The target is an NAD(P)H-dependent oxidoreductase from Bacteroidota.

Target sequence: MITIVCGTNRPNSNSHKIAAFYSAELEKQGVEWSYVQLEDLPRDFLFADMFGNRTGYMQQLIDEKIQPASKFVFVIPEYNGGFPGVLKAFTDSIPPAMFHGKKAGLVGLSSGHTGSLRGMDQFSNVLNYLRVNVLFSKPKLSHVESLINEVGELVDERAVKQLQEHARLMVQF

Starting binder sequence: VRMSASSPRGILYRRLLPRLMVRGMSGEMELREFLAERARRSGRNDDEDESLANATDAELEAILAEFEAWRERRR

Predicted starting complex, target first:
Amino acid sequence: MITIVCGTNRPNSNSHKIAAFYSAELEKQGVEWSYVQLEDLPRDFLFADMFGNRTGYMQQLIDEKIQPASKFVFVIPEYNGGFPGVLKAFTDSIPPAMFHGKKAGLVGLSSGHTGSLRGMDQFSNVLNYLRVNVLFSKPKLSHVESLINEVGELVDERAVKQLQEHARLMVQF
Amino acid sequence: VRMSASSPRGILYRRLLPRLMVRGMSGEMELREFLAERARRSGRNDDEDESLANATDAELEAILAEFEAWRERRR
């Protein structure tokens, strides 16, 4: 199973729309997938879940979507030259053993030109510390608003081809 | 409890979730809870209800609207 993580807690984020396209590509490959929305985390998880008193919500999320996954896909917008703080907090709230020996792919996006290049590089280091192998291919979806139509579908031909190839590589990874 | 990916309800979930995602909306785990409650209240065995797997676009939008109303009442 591949778990897609939407790496932001911003309401109405374009990250969800990119994750939706990615889920469709995994469906075409016949791969079982699940989805994590960081916007749905309990408001107090940073203080309640990180240090031994995990909530029922976080335990269910781990049991259903983290522990059974062999691979992750992280969709990472750029915030302040890095990855979103909620993504680090989420990662820190999960026992390291749940990551060990697993594989991940990263997809970056931004309103500007960077495509979350720095965010993906920084998060790769976090995952490598957790003994996660990261796919070499890291799509940078720059000016992401221009790649998506008015109903939230990814329509830019180049971006579509990049994510189709990334999904194909992740299935084989 | 994990929903079977191959069951009619699991297929329905995987068809509904992208509609939530393209709207930029949260509530993925609430959607799972809603579908489980919906199945229990109907008294049907969703694993045998092929109509869930073959729902039309109009039926999917109706179920998503039920979910949104259910979620608003629980806030």
């Amino acid at each position: 199973m591949i778990t897609i993580v939407c790496g932001t807690n911003r309401p109405n984020s374009n990250s969800h729309k990119i994750a939706a396209f990615y889920s469709a590509e995994l469906e075409k490959q016949g791969v079982e997938w699940s989805y994590v929305q960081l916007e749905d985390l309990p408001r107090d998880f940073l203080f309640a879940d990180m240090f031994g008193n995990r909530t029922g919500y976080m335990q269910q999320l781990i049991d259903e979507k983290i522990q059974p996954a062999s691979k992750f896909v992280f969709v990472i917008p750029e915030y302040n030259g890095g990855f979103p703080g909620v993504l680090k907090a989420f990662t820190d709230s999960i026992p390291p053993a749940m990551f060990h020996g697993k594989k991940a792919g990263l997809v970056g996006l931004s309103s500007g030109h960077t495509g979350s290049l720095r965010g993906m590089d920084q998060f790769s280091n976090v995952l490598n510390y957790l003994r996660v192998n990261v796919l070499f291919s890291k799509p940078k979806l720059s000016h992401v608003e221009s790649l998506i139509n008015e109903v939230g579908e990814l329509v830019d031909e180049r971006a579509v081809k990049q994510l189709q190839e990334h999904a194909r590589l992740m299935v084989q990874f | 409890v994990r929903m079977s990916a191959s069951s009619p309800r699991g297929i329905l979930y995987r068809r509904l979730l992208p509609r939530l995602m393209v709207r930029g909306m949260s509530g993925e785990m609430e959607l799972r809870e809603f579908l489980a409650e919906r199945a229990r209240r109907s008294g049907r065995n969703d694993d045998e209800d092929e109509s869930l797997a073959n729902a039309t676009d109009a039926e999917l939008e109706a179920i998503l609207a039920e979910f949104e109303a259910w979620r608003e009442r629980r806030r």

All structures here are computer models, and every statement about binding is a prediction drawn from them, not a measurement.

## Trial 1: Positions 5 and 29

Problem: The starting binder is the first parent, the design to beat. Its Ala5 rests against target Glu32, and Met29 against target Tyr57, Gln60 and Leu61. What do A5Q and M29Q do?

Solution: The variant is predicted to bind more weakly and has no reliable docked position. Polar glutamine may suit the tyrosine and leucine less well than methionine, though A5Q could also contribute.

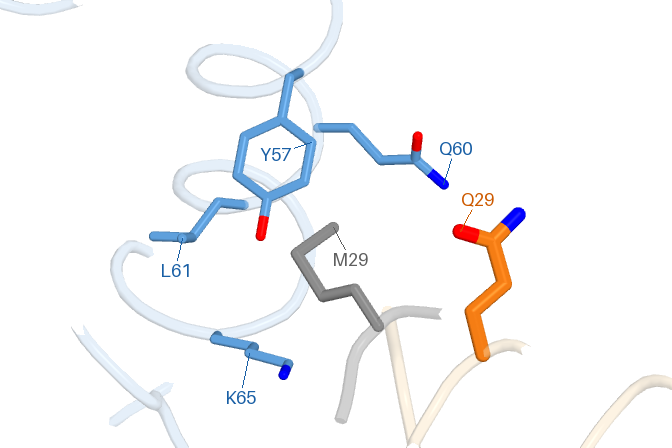
M29Q beside target Tyr57, Gln60, Leu61 and Lys65, with the old side chain gray, the new one orange and target residues blue. In every panel, a dashed line is a polar contact in that particular model; some don't hold up in repeat predictions, and the text doesn't count them.

## Trial 2: Positions 24 and 26

Problem: In a binder loop, Gly24 forms a backbone-to-backbone hydrogen bond with target Asn12, and Ser26 touches target Glu39. How do G24Y and S26Y fare?

Solution: They are predicted to weaken binding, leaving the binder's placement uncertain. Large rings may crowd a loop that lies so close to the target.

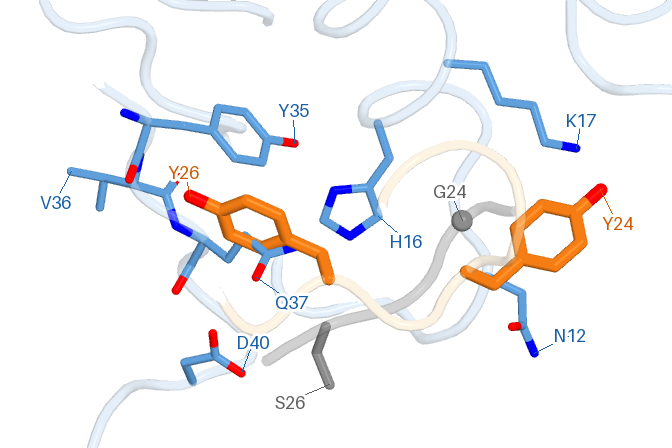
G24Y and S26Y, overlaid on the parent's pose, near target Asn12, Gln37 and Asp40.

## Trial 3: Positions 18, 27 and 32

Problem: Binder Pro18 touches target Trp33, Gly27 hydrogen-bonds through its backbone to target Gln37 and Asp40, and Arg32 forms a salt bridge with target Glu64. What follows from P18N, G27Y and R32M?

Solution: This design scores below the parent, and its contacts cannot be trusted. Replacing glycine may disturb the loop's hydrogen bonds, but the three effects cannot be separated.

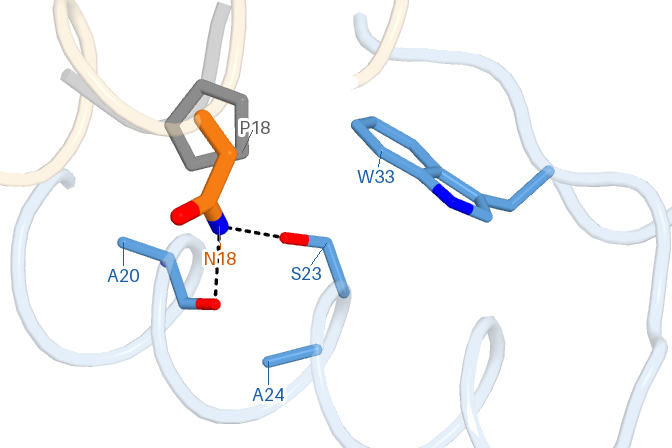
P18N with target Ala20, Ser23, Ala24 and Trp33.

## Trial 4: Positions 17, 21 and 28

Problem: Binder Leu17 lies against target Trp33 and Tyr35, and Met21 against target Ala19, Ala20 and Tyr35. Binder Glu28 bonds through its backbone to target Gln37 and Asp40 and pairs with target Lys65. What about L17F, M21L and E28Y?

Solution: Predicted binding weakens, and no dependable pose emerges. Positions 17 and 21 stay hydrophobic, so shape may matter there, or Tyr28 may be too bulky.

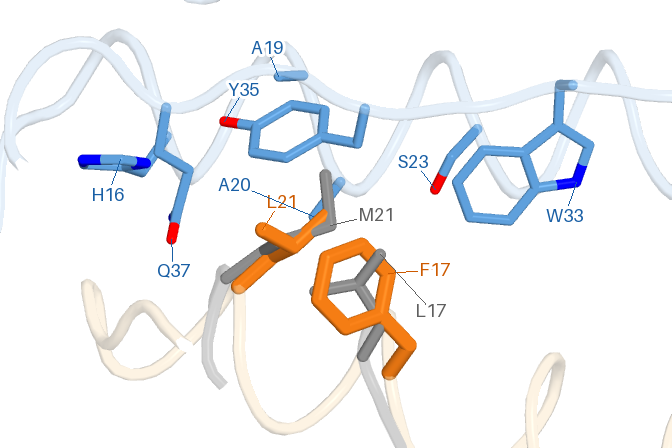
L17F and M21L among target Ala19, Ala20, Trp33 and Tyr35.

## Trial 5: Positions 17, 22, 26 and 32

Problem: Binder Leu17 meets the target's aromatic pair, Val22 grazes target Lys17, Ala20, Val151 and Gly152, Ser26 touches target Glu39, and Arg32 pairs with target Glu64. How do L17F, V22G, S26T and R32K compare?

Solution: The variant scores below the parent, with its docking unresolved. Phenylalanine may again fit poorly, and glycine could loosen the first helix.

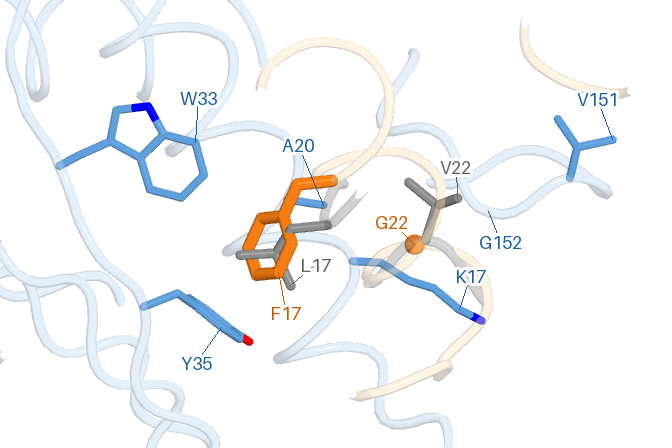
L17F and V22G near target Trp33, Tyr35, Val151 and Gly152.

## Trial 6: Positions 17 and 28

Problem: Binder Leu17 covers target Trp33 and Tyr35, while Glu28 contacts target Gln37, Asp40 and Lys65. What happens with the smaller residues of L17V and E28G?

Solution: The pair is predicted to weaken binding, and the model cannot place the binder with assurance. Valine may fall short of the rings, while glycine may destabilize the start of the second helix.

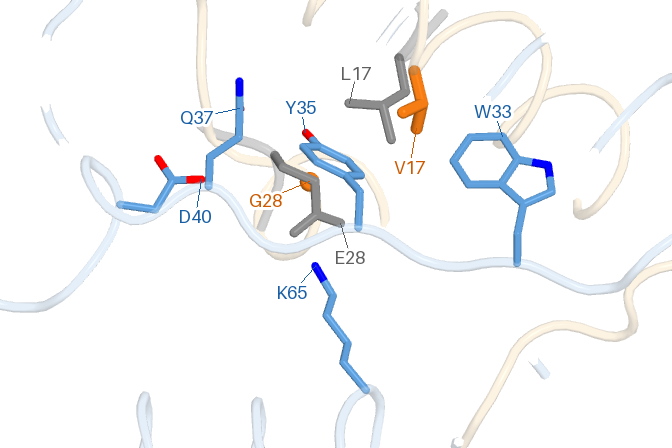
L17V and E28G with target Trp33, Tyr35, Gln37 and Lys65.

## Trial 7: Positions 17, 23 and 27

Problem: Binder Leu17 sits on the aromatic pair, Arg23 brushes target Asn12, and Gly27 bonds to target Gln37 and Asp40. What do L17N, R23P and G27S bring?

Solution: This variant is predicted to bind far more weakly and lacks a credible pose. Asparagine gives up hydrophobic packing, and proline may distort the helix end leading into the loop.

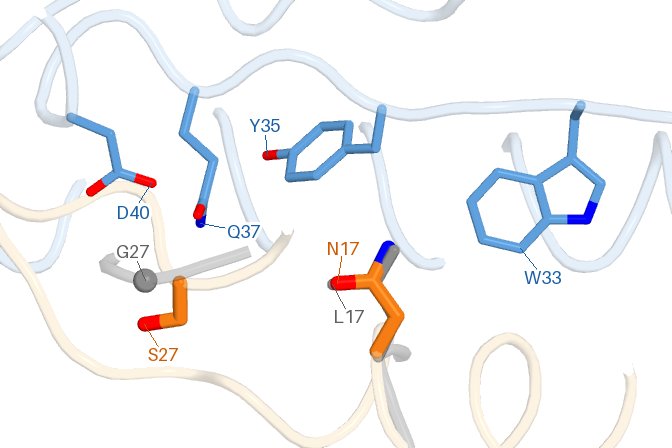
L17N and G27S, overlaid on the parent's pose, near target Trp33, Tyr35, Gln37 and Asp40.

## Trial 8: Positions 2 and 22

Problem: Binder Arg2 forms a salt bridge with target Glu32, and Val22 lightly touches a patch including target Gly152. Do R2K and V22I matter?

Solution: The design scores level with the parent, which stays. Lys2 keeps no lasting contact, while the larger Ile22 reaches target Gly152 and Glu153. The effects may be small or may cancel.

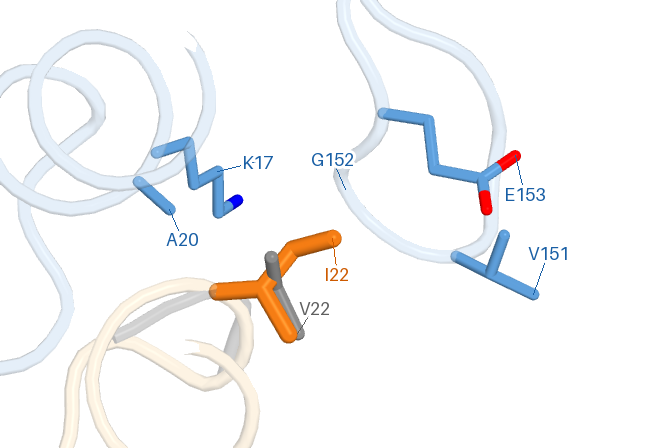
V22I beside target Val151, Gly152 and Glu153.

## Trial 9: Positions 17, 25, 28 and 29

Problem: Binder Leu17 contacts target Trp33 and Tyr35, and Met29 target Tyr57, Gln60 and Leu61. Binder Met25 and Glu28 bond through their backbones to target Gln37. What is the effect of L17Q, M25I, E28H and M29K?

Solution: Weaker binding is predicted, with no trustworthy arrangement of the complex. Putting polar side chains on both hydrophobic patches is a plausible cause.

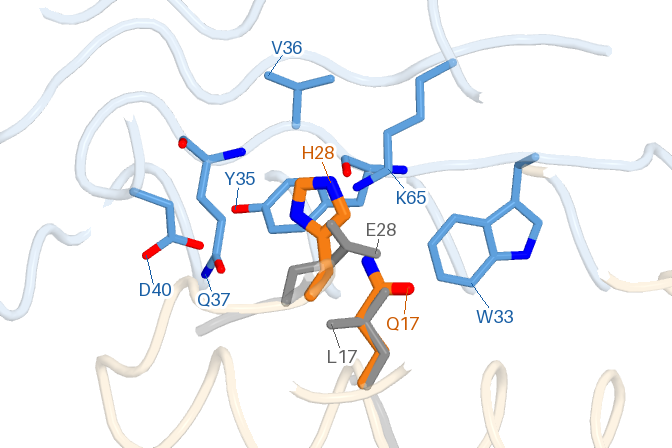
L17Q and E28H, overlaid on the parent's pose, near target Trp33, Tyr35, Gln37 and Lys65.

## Trial 10: Positions 3, 18, 25 and 32

Problem: Binder Met3 has no lasting contact, Pro18 touches target Trp33, Met25 bonds to target Gln37, and Arg32 pairs with target Glu64. How do M3L, P18R, M25R and R32E fare?

Solution: The variant is predicted to bind far more tightly and becomes the parent. Arg18 lies across target Ala20 and Ala24, hydrogen-bonds to Ser23 and forms a salt bridge with Glu27. Binder Arg14 switches from target Glu27 to target Glu32 and bonds to the Trp33 backbone.

Arg25 keeps the backbone bond, Leu3 grazes target Glu32, and binder Glu32 sits near the like charge of target Glu64. Arg18 is the likeliest contributor, since its long chain offers both packing and charge, but it is not tested alone.

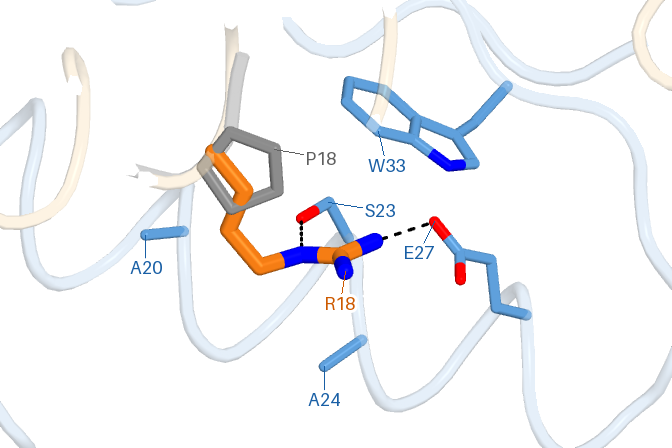
P18R with target Ala20, Ser23, Ala24, Glu27 and Trp33.

## Trial 11: Positions 4 and 28

Problem: Binder Ser4 makes no regular contact. Binder Glu28 bonds to and leans on target Gln37, close to the negative target Asp40. What do S4P and E28A do?

Solution: They are predicted to strengthen binding, and both carry forward. Ala28 keeps the backbone bond and packing with Gln37, while Pro4 stays off the target. Removing a repelling charge with a helix-friendly residue may help, although binder Glu30 now approaches Asp40 and proline may also contribute.

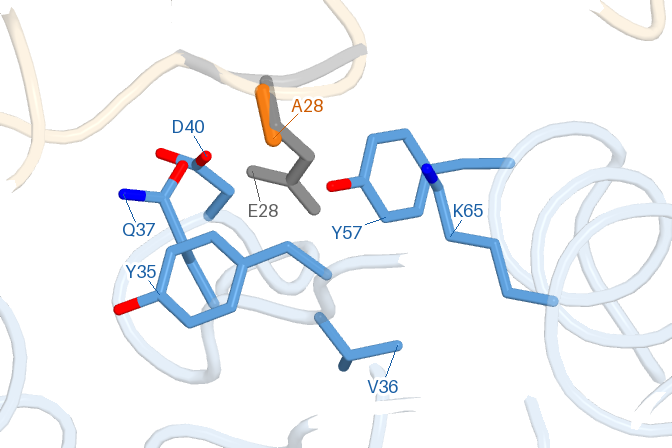
E28A beside target Gln37, Asp40 and Lys65.

## Trial 12: Positions 13, 26 and 28

Problem: Binder Tyr13 brushes target Lys65, Ser26 touches target Glu39 and hydrogen-bonds to Asp40, and Ala28 sits against target Gln37. What comes of Y13K, S26M and A28Y?

Solution: The design scores far below the parent. Lys13 loses contact, Met26 packs without serine's hydrogen bond, and Tyr28 reaches target Tyr35, Asp40 and Lys65. Binder Gly24 and Gly27 lose their backbone bonds to target Asn12 and Gln37, respectively, suggesting that the added bulk displaces the loop.

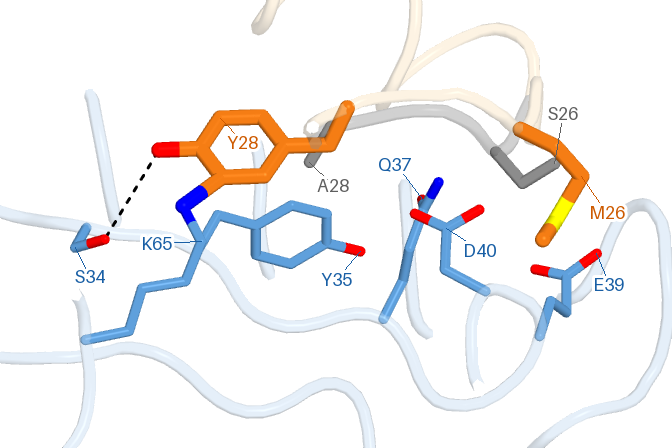
S26M and A28Y among target Tyr35, Gln37, Glu39, Asp40 and Lys65.

## Trial 13: Positions 2 and 25

Problem: Binder Arg2 pairs with target Glu32, and Arg25 bonds through its backbone to target Gln37. How do R2H and R25K compare?

Solution: Predicted binding is essentially unchanged, and the parent remains. His2 only skims Glu32, so that salt bridge again looks dispensable. Lys25 preserves the backbone bond, which needs no particular side-chain group.

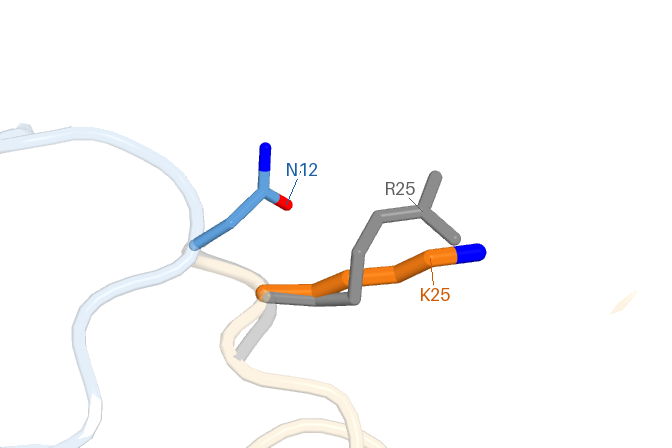
R25K near target Asn12.

## Trial 14: Positions 4, 18 and 32

Problem: Binder Pro4 is off the target, and Arg18 engages target Ala20, Ser23, Ala24 and Glu27. Binder Glu32 lies near target Glu64 and, in this parent, pairs with target Lys65. What if P4S, R18P and E32R restore the starting residues?

Solution: The variant is predicted to bind far more weakly, and its placement becomes doubtful. Proline cannot supply arginine's polar bonds, which supports a role for Arg18, though the other reversals may share responsibility.

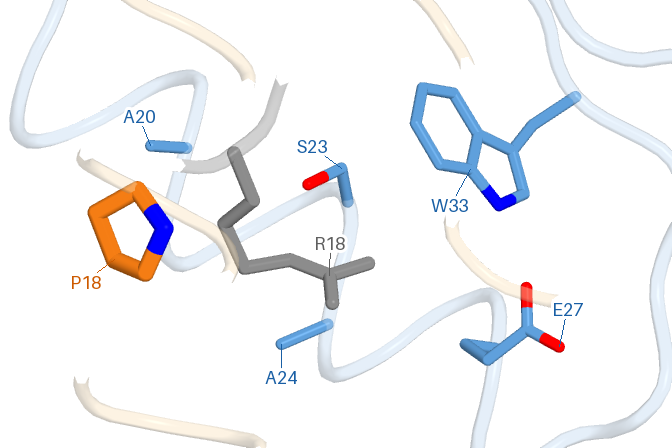
R18P with target Ala20, Ser23, Ala24, Glu27 and Trp33.

## Trial 15: Positions 2, 17 and 18

Problem: Binder Arg2 pairs with target Glu32, Leu17 covers target Trp33 and Tyr35, and Arg18 pairs with target Glu27. What do R2M, L17S and R18E do?

Solution: They are predicted to weaken binding sharply, and the model finds no convincing complex. Glu18 would probably repel Glu27, and serine is small and polar for the aromatic patch. Earlier substitutions suggest position 2 matters less.

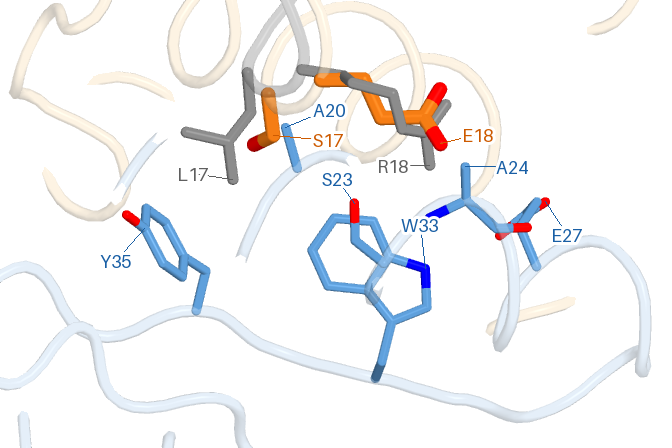
L17S and R18E near target Ser23, Glu27, Trp33 and Tyr35.

## Trial 16: Positions 9, 42 and 54

Problem: Binder Arg9, Ser42 and Asn54 lie in helices and make no sustained target contact. What is the effect of R9L, S42A and N54R?

Solution: The variant scores above the parent and replaces it. The new residues also stay clear of the target, so contacts do not explain the gain. Steadier helices are one possibility.

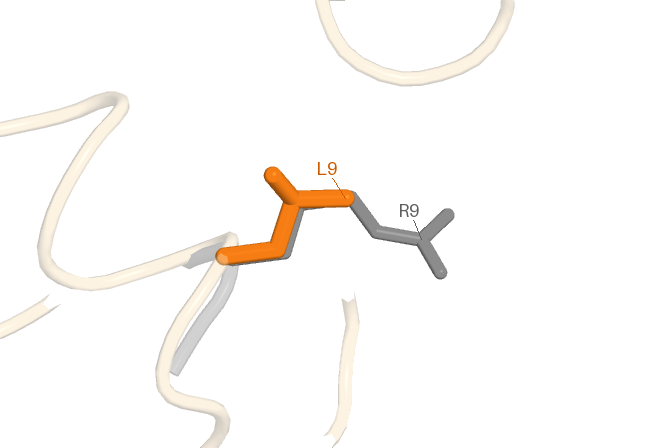
R9L, with no target residue close enough to draw.

## Trial 17: Positions 45, 48 and 68

Problem: Binder Asn45 and Glu48, in a loop, and Glu68, in the last helix, have no persistent target contact. How do N45D, E48A and E68A fare?

Solution: The design scores about the same as the parent and is not kept. The substituted residues remain off the target, and a new salt bridge from binder Arg71 to target Asp40 brings no evident predicted benefit.

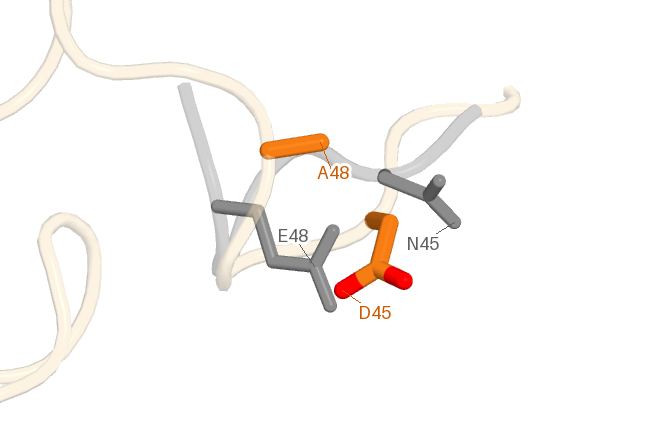
N45D and E48A, with no target residue within drawing range.

## What the target wants

The best design comes from trial 16 and carries M3L, S4P, R9L, P18R, M25R, E28A, R32E, S42A and N54R. It is predicted to bind far more tightly than the start, with a confidently modeled interface.

Final binder sequence: VRLPASSPLGILYRRLLRRLMVRGRSGAMELEEFLAERARRAGRNDDEDESLARATDAELEAILAEFEAWRERRR

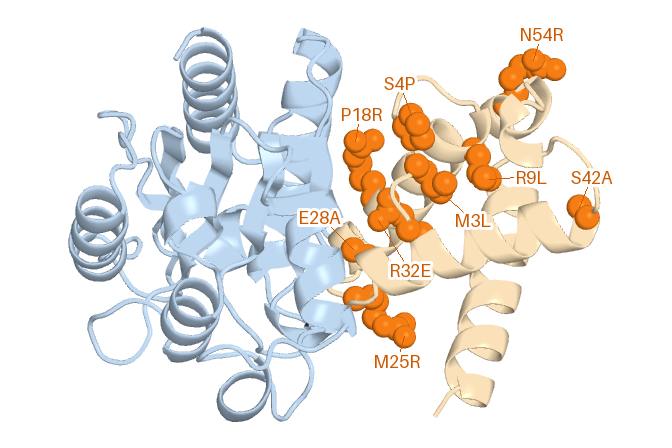
The final complex, with the target pale blue, the binder pale orange and side chains that differ from the start as orange spheres.

On the binder's first helix, the predictions favor hydrophobic Leu17 and Met21 against target Trp33 and Tyr35. They also favor long, positive side chains, with Arg18 reaching target Ser23 and Glu27, and Arg14 reaching target Glu32. On the second helix, they favor Met29 against target Tyr57, Gln60 and Leu61, and accept binder Glu32 beside target Lys65.

Between these patches, they favor a compact stretch, with Gly24, Ser26, Gly27 and Ala28, that hydrogen-bonds to target Asn12, Gln37 and Asp40. Binder positions 2, 22 and 25 appear more forgiving.

The predictions argue against bulk in that compact stretch, polar residues at 17 or 29, and proline or negative charge at 18. Every variant replacing Leu17 scores below its parent, even with another hydrophobic residue. Because substitutions always come in groups, each single-position preference remains an inference.